# Designing a minibinder against a bacterial DUF3601 domain-containing protein

The target is a DUF3601 domain-containing protein from Bacteria.

Target sequence: MAGDDPGRPAGLDDEYRHLRQGSRYRVVRAFVDYDWITHPIGEVWVFEGSHFVPYHDGLSLFVVIDGRSRQVRLQASAAEQAHIIDAFDKYLVPCDGRG

Starting minibinder: SVLAEIEEKKARVKQIPNMEVIENPDASPEEKIEAYEEVIEEREELKEEVEALLEYAESLEGIDPKLVKAVKALLKRVERHLEWARAKLAKVKQ

Co-folded model of the target and the binder:
């Protein structure tokens, strides 16, 4: 990347479960995503959008973490990650970054 | 057999109807509405069939518990497809 994040990819869904585009969320239960990246308690997301691929049951969550765009991938057909998706509101809770 | 039914349902879970219309950016809202409604109807039928397979598998003495687990996983996949299709349909109708 040549500097600033170029923005939200086109064609994403702006809501997923309780997540809304532009809103902030804090991880309250740690988990490991499909790319083996740990999302620890306290990690803050700005939710940008999601994409679900039904052919492969792949869920991509596009978020900003520490000012950088990230893709968090979860596989709905994998037992460990299906549990995370099924209980998503137990893993990520709304947080207002400022008063 | 339960295994044969699992393989049949697994193949059907992977074959989602109308994806050629759904993925076409030039398809009209009306075409997408019809496509999603058909997906929902087909996936609801599939859900009923997988639920029946689960009930049957659970009724069998000595059934391999991995087969029961596999059927439960298929049911979860179909339920996620329904969630996805219903959300997309609601969005297109806005």
């Amino acid at each position: 990347m040549a500097g600033d994040d170029p923005g939200r990819p086109a064609g994403l869904d702006d809501e997923y479960r309780h997540l809304r585009q532009g809103s902030r969320y804090r991880v309250v239960r740690a988990f490991v995503d499909y790319d083996w990246i740990t999302h620890p308690i306290g990690e803050v997301w700005v939710f940008e959008g999601s994409h679900f691929v039904p052919y492969h049951d792949g869920l991509s969550l596009f978020v900003v973490i520490d000012g950088r765009s990230r893709q968090v991938r979860l596989q709905a057909s994998a037992a460990e990650q299906a549990h995370i998706i099924d209980a998503f509101d137990k893993y990520l809770v709304p947080c207002d970054g400022r008063g | 057999s339960v295994l044969a039914e699992i393989e049949e349902k697994k193949a059907r879970v992977k074959q989602i109807p109308n994806m050629e219309v759904i993925e076409n950016p030039d398809a009209s809202p009306e075409e997408k509405i019809e496509a999603y409604e058909e997906v929902i109807e087909e996936r609801e039928e599939l859900k009923e069939e997988v639920e029946a397979l689960l009930e049957y598998a659970e009724s069998l003495e000595g059934i391999d518990p991995k087969l029961v687990k596999a059927v439960k996983a298929l049911l979860k996949r179909v339920e996620r497809h329904l969630e996805w299709a219903r959300a997309k349909l609601a969005k297109v109708k806005q």

All structures and binding effects here are computed, and no design has been made or tested.

## Helix 4 and the loop at binder position 16

Round 1 applies V13→L + L60→I + R80→K to the starting design, and the modelled interface improves. The starting binder cannot be placed reliably on the target, whereas this variant has a defined position. Its K80, in helix 4, forms a salt bridge with target D86 and rests against target A76 and I85, although it also lies near the like charge of target R17. Neither L13 in helix 1 nor the loop residue I60 makes a lasting target contact. Lysine is therefore the likeliest contributor, but its effect is not isolated. All three substitutions enter the baseline, the best design so far, on which each new round builds.

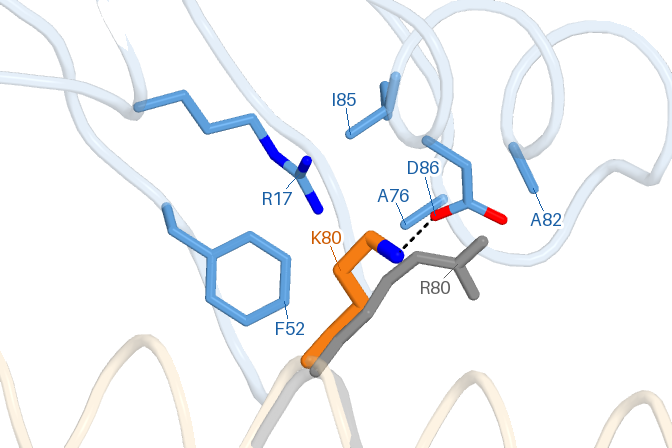
R80→K near target R17, A76, I85 and D86, with the old side chain in gray, the new one in orange and target residues in blue. In every panel, a dashed line is a polar contact in that particular model; only those that persist from model to model count as bonds in the text.

Round 2 introduces I16→V + K76→R, which is predicted to improve binding. In the binder's loop, the smaller valine lies against target P54 and Y55 as isoleucine did, and in helix 4, arginine preserves the salt bridge to target D86. The new contacts arise in helix 2, where M19 reaches target P54 and E23 hydrogen-bonds to target Y55. A smaller residue at position 16 may let this helix settle closer. Both substitutions are carried forward.

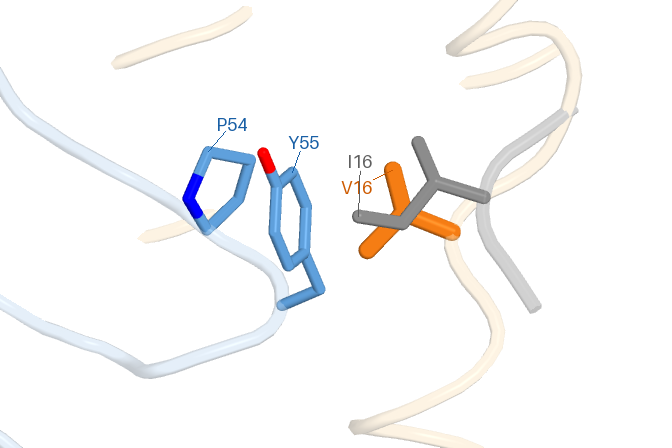
I16→V beside target P54 and Y55.

With V16→M + K80→A + E83→D in round 3, computed binding falls sharply. The binder no longer has a dependable placement. Methionine is longer and more flexible than the valine beside target P54 and Y55, alanine cannot bridge to target D86, and aspartate shortens the helix 4 side chain that paired with target R17. Any of these could be responsible, and the baseline is unchanged.

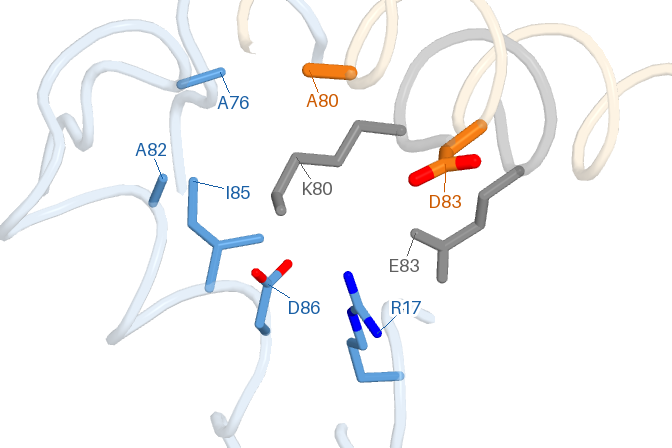
K80→A + E83→D with target R17, A76, I85 and D86.

Round 4, M19→P + E23→Q + K80→T, ranks far worse. Proline tends to disrupt helices, and here it replaces a methionine lying against target P54 and Y55. Glutamine removes the charge from the hydrogen-bond partner of Y55, while threonine lacks lysine's reach and charge. The model cannot settle on a bound arrangement, and the individual effects cannot be separated.

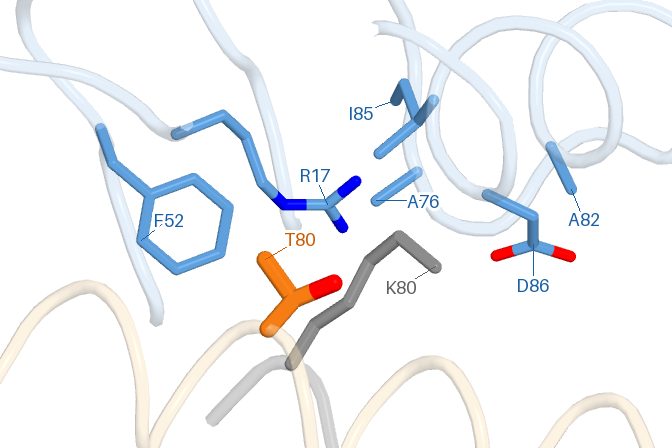
K80→T among target R17, F52, A76, I85 and D86.

## The binder surface facing target P54 and Y55

Round 5 makes the single substitution M19→E, and the modelled interface deteriorates severely. Methionine offers a flexible, nonpolar surface to the rings of target P54 and Y55, whereas the glutamate variant has no reliable docking position. A carboxylate is costly to remove from water, which suggests that this site needs a hydrophobic side chain.

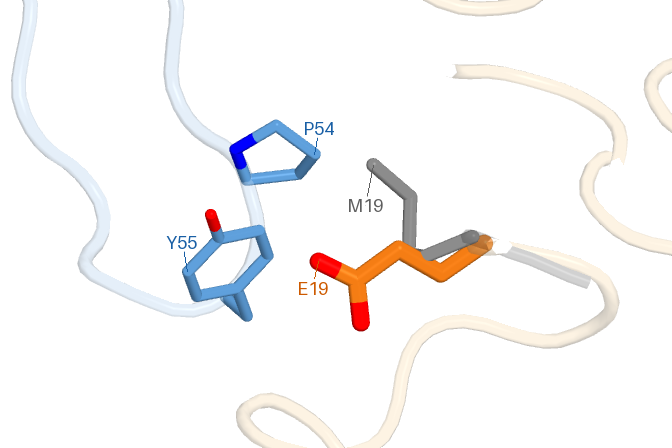
M19→E next to target P54 and Y55.

K14→V, in round 6, is predicted to impair binding greatly. This helix 1 lysine only grazes target Y55, yet the binder's placement becomes uncertain without it. So faint a contact does not explain the result. Valine's lower preference for helices, or the loss of a positive charge facing an acidic target, might contribute.

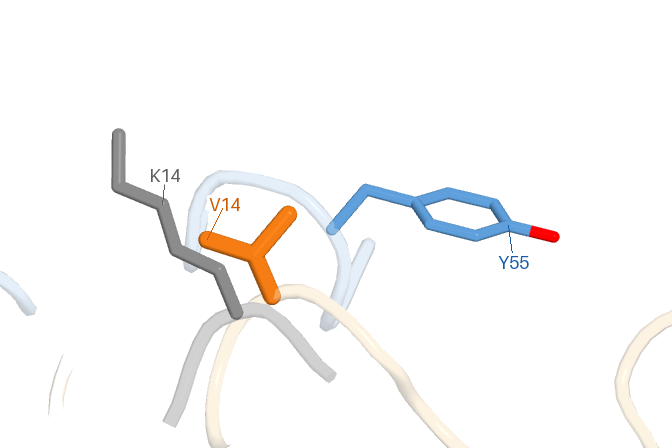
K14→V near target Y55.

Round 7 combines V16→R + M19→E and also ranks far below the baseline. Both of these nonpolar binder residues lay against target P54 and Y55, and with charges in their place no convincing complex emerges. Since M19→E is damaging alone, the round shows only that arginine at position 16 does not rescue it.

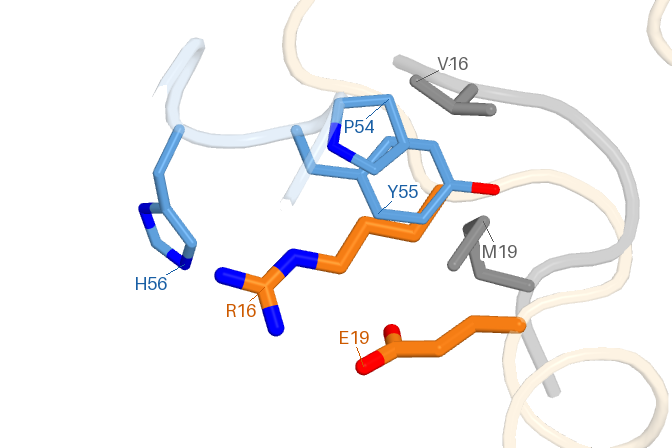
V16→R + M19→E with target P54, Y55 and H56.

In round 8, E23→N sends computed binding steeply down. The baseline glutamate hydrogen-bonds to target Y55. Asparagine can also form hydrogen bonds, but it is shorter, neutral and less suited to a helix, and the variant cannot be positioned with confidence. Polarity alone seems insufficient here. The round 2 design remains the baseline.

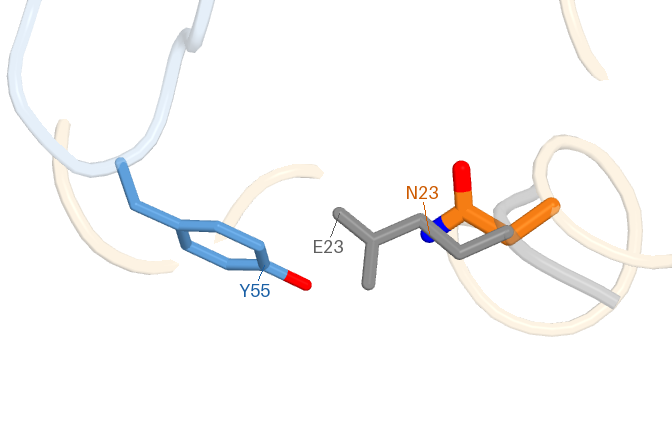
E23→N beside target Y55.

## Helix 4 across target F52 and D86

Round 9 restores the original lysine through R76→K, and the modelled interface improves greatly. The arginine formed a salt bridge with target D86, which the lysine merely brushes. Elsewhere, however, binder E23 now packs against target Y55 and binder E83 against target R17. Releasing the arginine's bridge may allow a better overall fit, although the local contacts alone would not suggest a gain. The variant becomes the baseline. It differs from the round 1 design only by I16→V, so that comparison also favors valine over isoleucine.

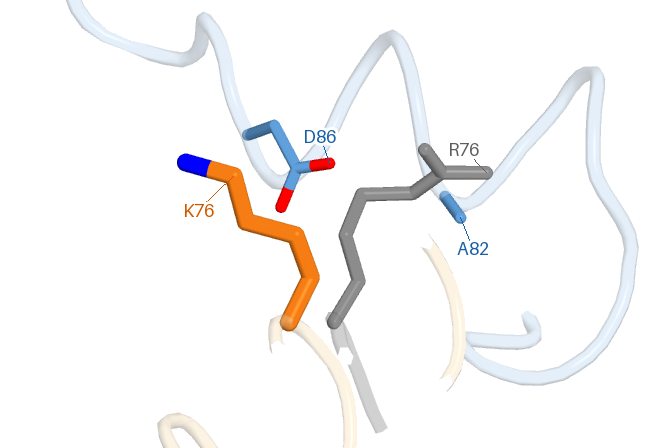
R76→K with target A82 and D86.

Round 10 brings K10→E + K14→V + K80→R, and predicted binding drops by a wide margin. This time a bound arrangement persists. Binder position 10 has no consistent target contact before or after, and V14 grazes target Y55 as lysine did. R80 keeps the bridge to target D86 and the proximity to target R17, gains a hydrogen bond to the backbone of target A76, and loses the packing against target I85. That loss may matter, as may the reduced positive charge of helix 1, but K14→V was already harmful alone. None of the substitutions is kept.

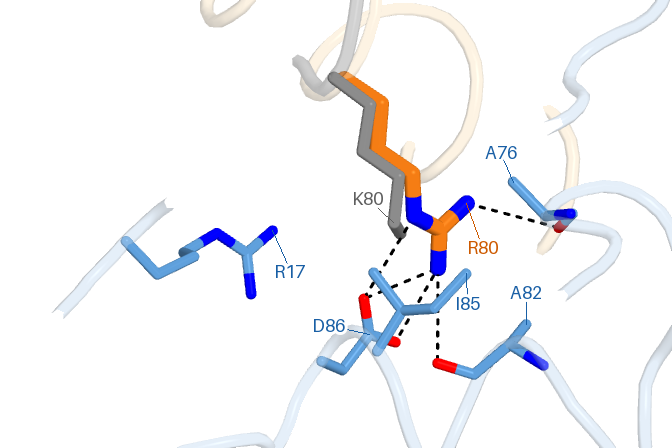
K80→R near target R17, A76, I85 and D86.

W84→F, the sole substitution of round 11, is predicted to impair binding severely. The helix 4 tryptophan lies against target F52 and P54, and with phenylalanine the binder has no well-defined position. Aromatic character alone is apparently not enough, perhaps because the broader indole ring is needed to cover this nonpolar patch.

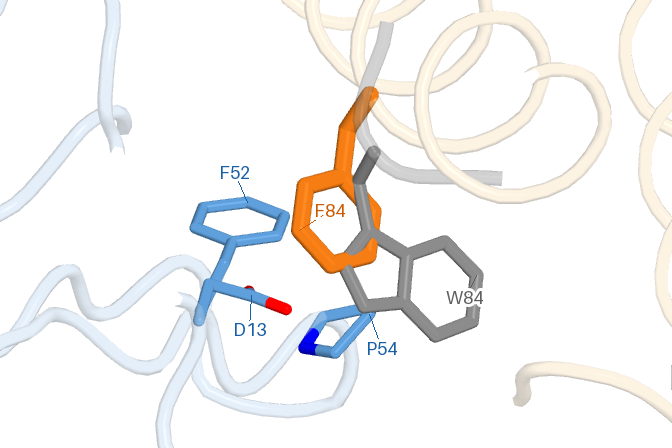
W84→F with target D13, F52 and P54.

For V16→R + K80→R in round 12, the ranking is much worse. One arginine puts a long, charged side chain where valine met target P54 and Y55. The other places a bulkier positive group near target R17. No dependable complex is predicted. Because R80 was compatible with a defined placement in round 10, position 16 is the stronger suspect, though this is not established.

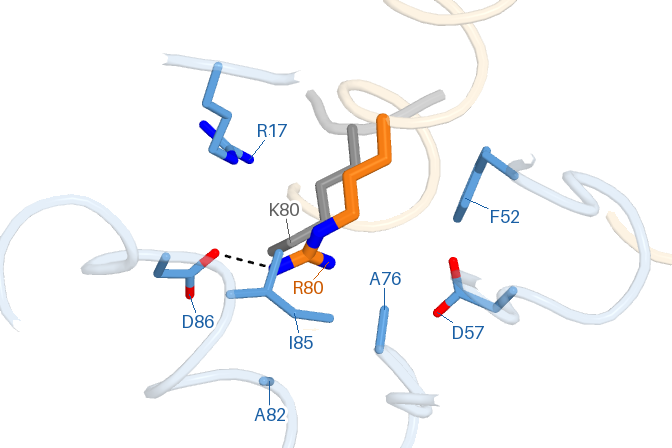
K80→R among target R17, F52, D57, A76, I85 and D86.

## Helix 4 between target D13 and I85

Round 13 reverses a charge with K80→E, and computed binding goes down sharply. Glutamate might seem a good partner for target R17, but it replaces a lysine that bridged to target D86 and packed against target A76 and I85. The binder's placement becomes unreliable, plausibly because a carboxylate suits neither the nearby acid nor the nonpolar surface.

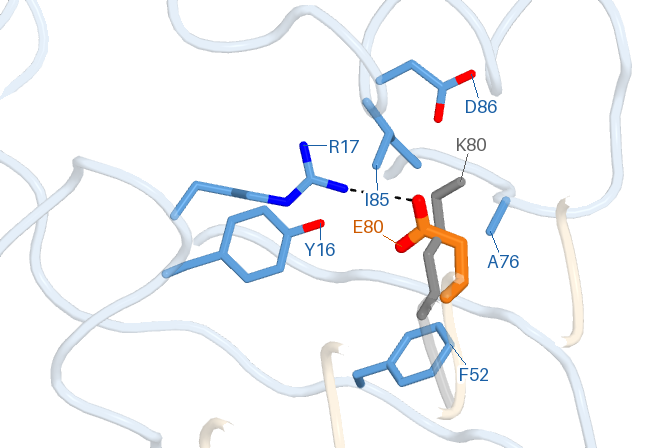
K80→E with target Y16, R17, F52, I85 and D86.

Under K14→D + E23→K + K80→Q in round 14, the modelled interface deteriorates greatly. Charges are reversed at both of these binder positions near target Y55, and lysine cannot accept the hydrogen bond as E23 did. Glutamine also gives up the salt bridge to target D86. With no trustworthy bound structure and several changes at once, the cause remains unresolved, and the round 9 baseline stands.

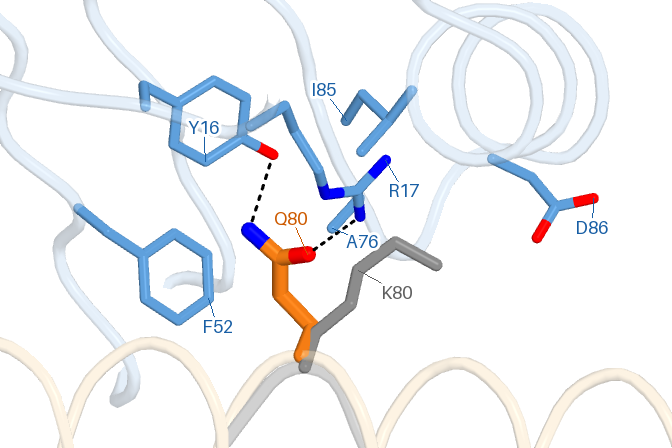
K80→Q near target Y16, R17, A76, I85 and D86.

Round 15 makes K80→H alone, which is predicted to improve binding. Histidine gives up the bridge to target D86 and the contact with target A76, but it also ends the like-charge encounter with target R17. It hydrogen-bonds to target Y16 and packs against target F52 while retaining I85. Farther along the helix, binder K88 gains packing against target D13. A compact, largely neutral ring that can both pack and hydrogen-bond appears to suit this mixed site better than a charged chain. H80 joins the baseline.

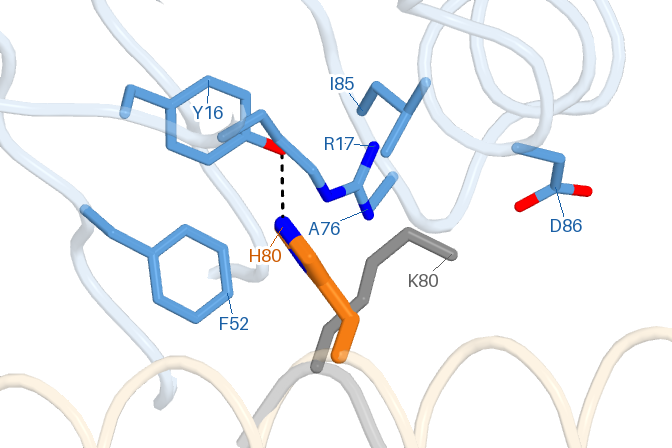
K80→H among target Y16, R17, F52, I85 and D86.

Round 16, W84→L + K88→H, ranks far worse. Leucine offers target F52 and P54 much less surface than tryptophan, and histidine is a poor replacement for the lysine that packs against and forms a salt bridge with target D13. The variant has no secure placement. This agrees with the earlier loss at position 84, but the effect of K88→H is not isolated, and both substitutions are discarded.

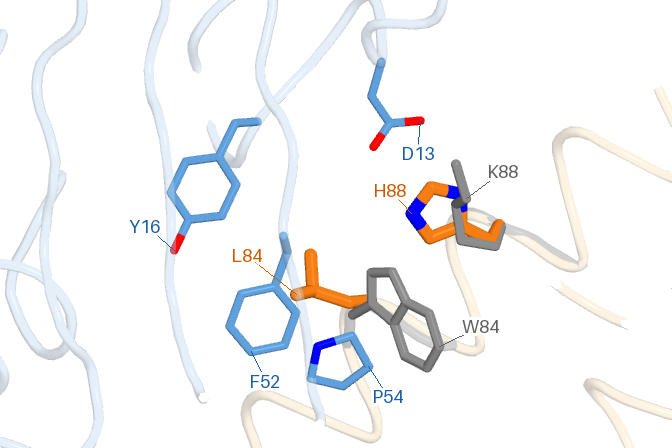
W84→L + K88→H, laid onto the earlier design's pose, with target D13, Y16, F52 and P54.

## What the target wants from a binder

The best design is that of round 15, which carries V13→L + I16→V + L60→I + R80→H relative to the start. It ranks far better than the starting binder, and its interface is predicted with confidence.

Final minibinder: SVLAEIEEKKARLKQVPNMEVIENPDASPEEKIEAYEEVIEEREELKEEVEALLEYAESIEGIDPKLVKAVKALLKRVEHHLEWARAKLAKVKQ

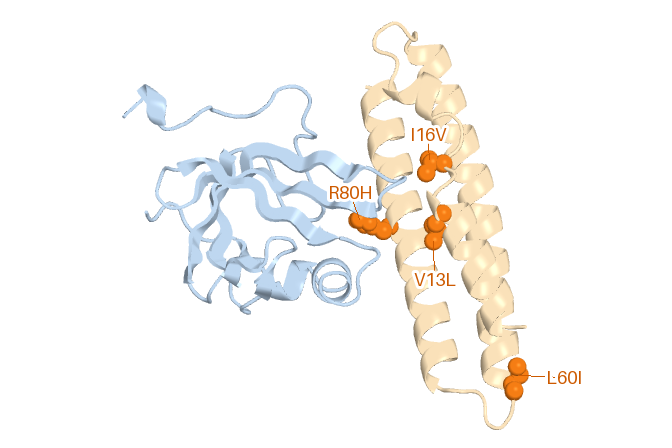
The whole final complex, with the target in pale blue, the binder in pale orange and side chains that differ from the start as orange spheres.

The predictions favor nonpolar cover for target F52, P54 and Y55. On the binder, this means a compact valine at position 16, a hydrophobic methionine at 19 and the large ring of tryptophan at 84. Glutamate at 23 adds a hydrogen bond and packing against target Y55. At position 80, histidine is the preferred residue among those tried, meeting target Y16, F52 and I85. Binder H81, never varied, packs against target F52 and P54 and hydrogen-bonds to target D57 and the P54 backbone.

Complementary charges surround this center in the model. Binder R77 pairs with target D57, E83 with target R17, K88 with target D13 and K91 with target D14, although none of these pairs is probed in isolation. Binder position 76 favors lysine resting against target D86 over a bridging arginine, so an extra salt bridge need not improve predicted binding.

The predictions argue against an acid at binder position 19 or 80, a smaller side chain at 23 or 84, and valine in place of K14 despite its faint contact. Longer or charged residues at position 16 also look unpromising, though they appear only in combination with other substitutions.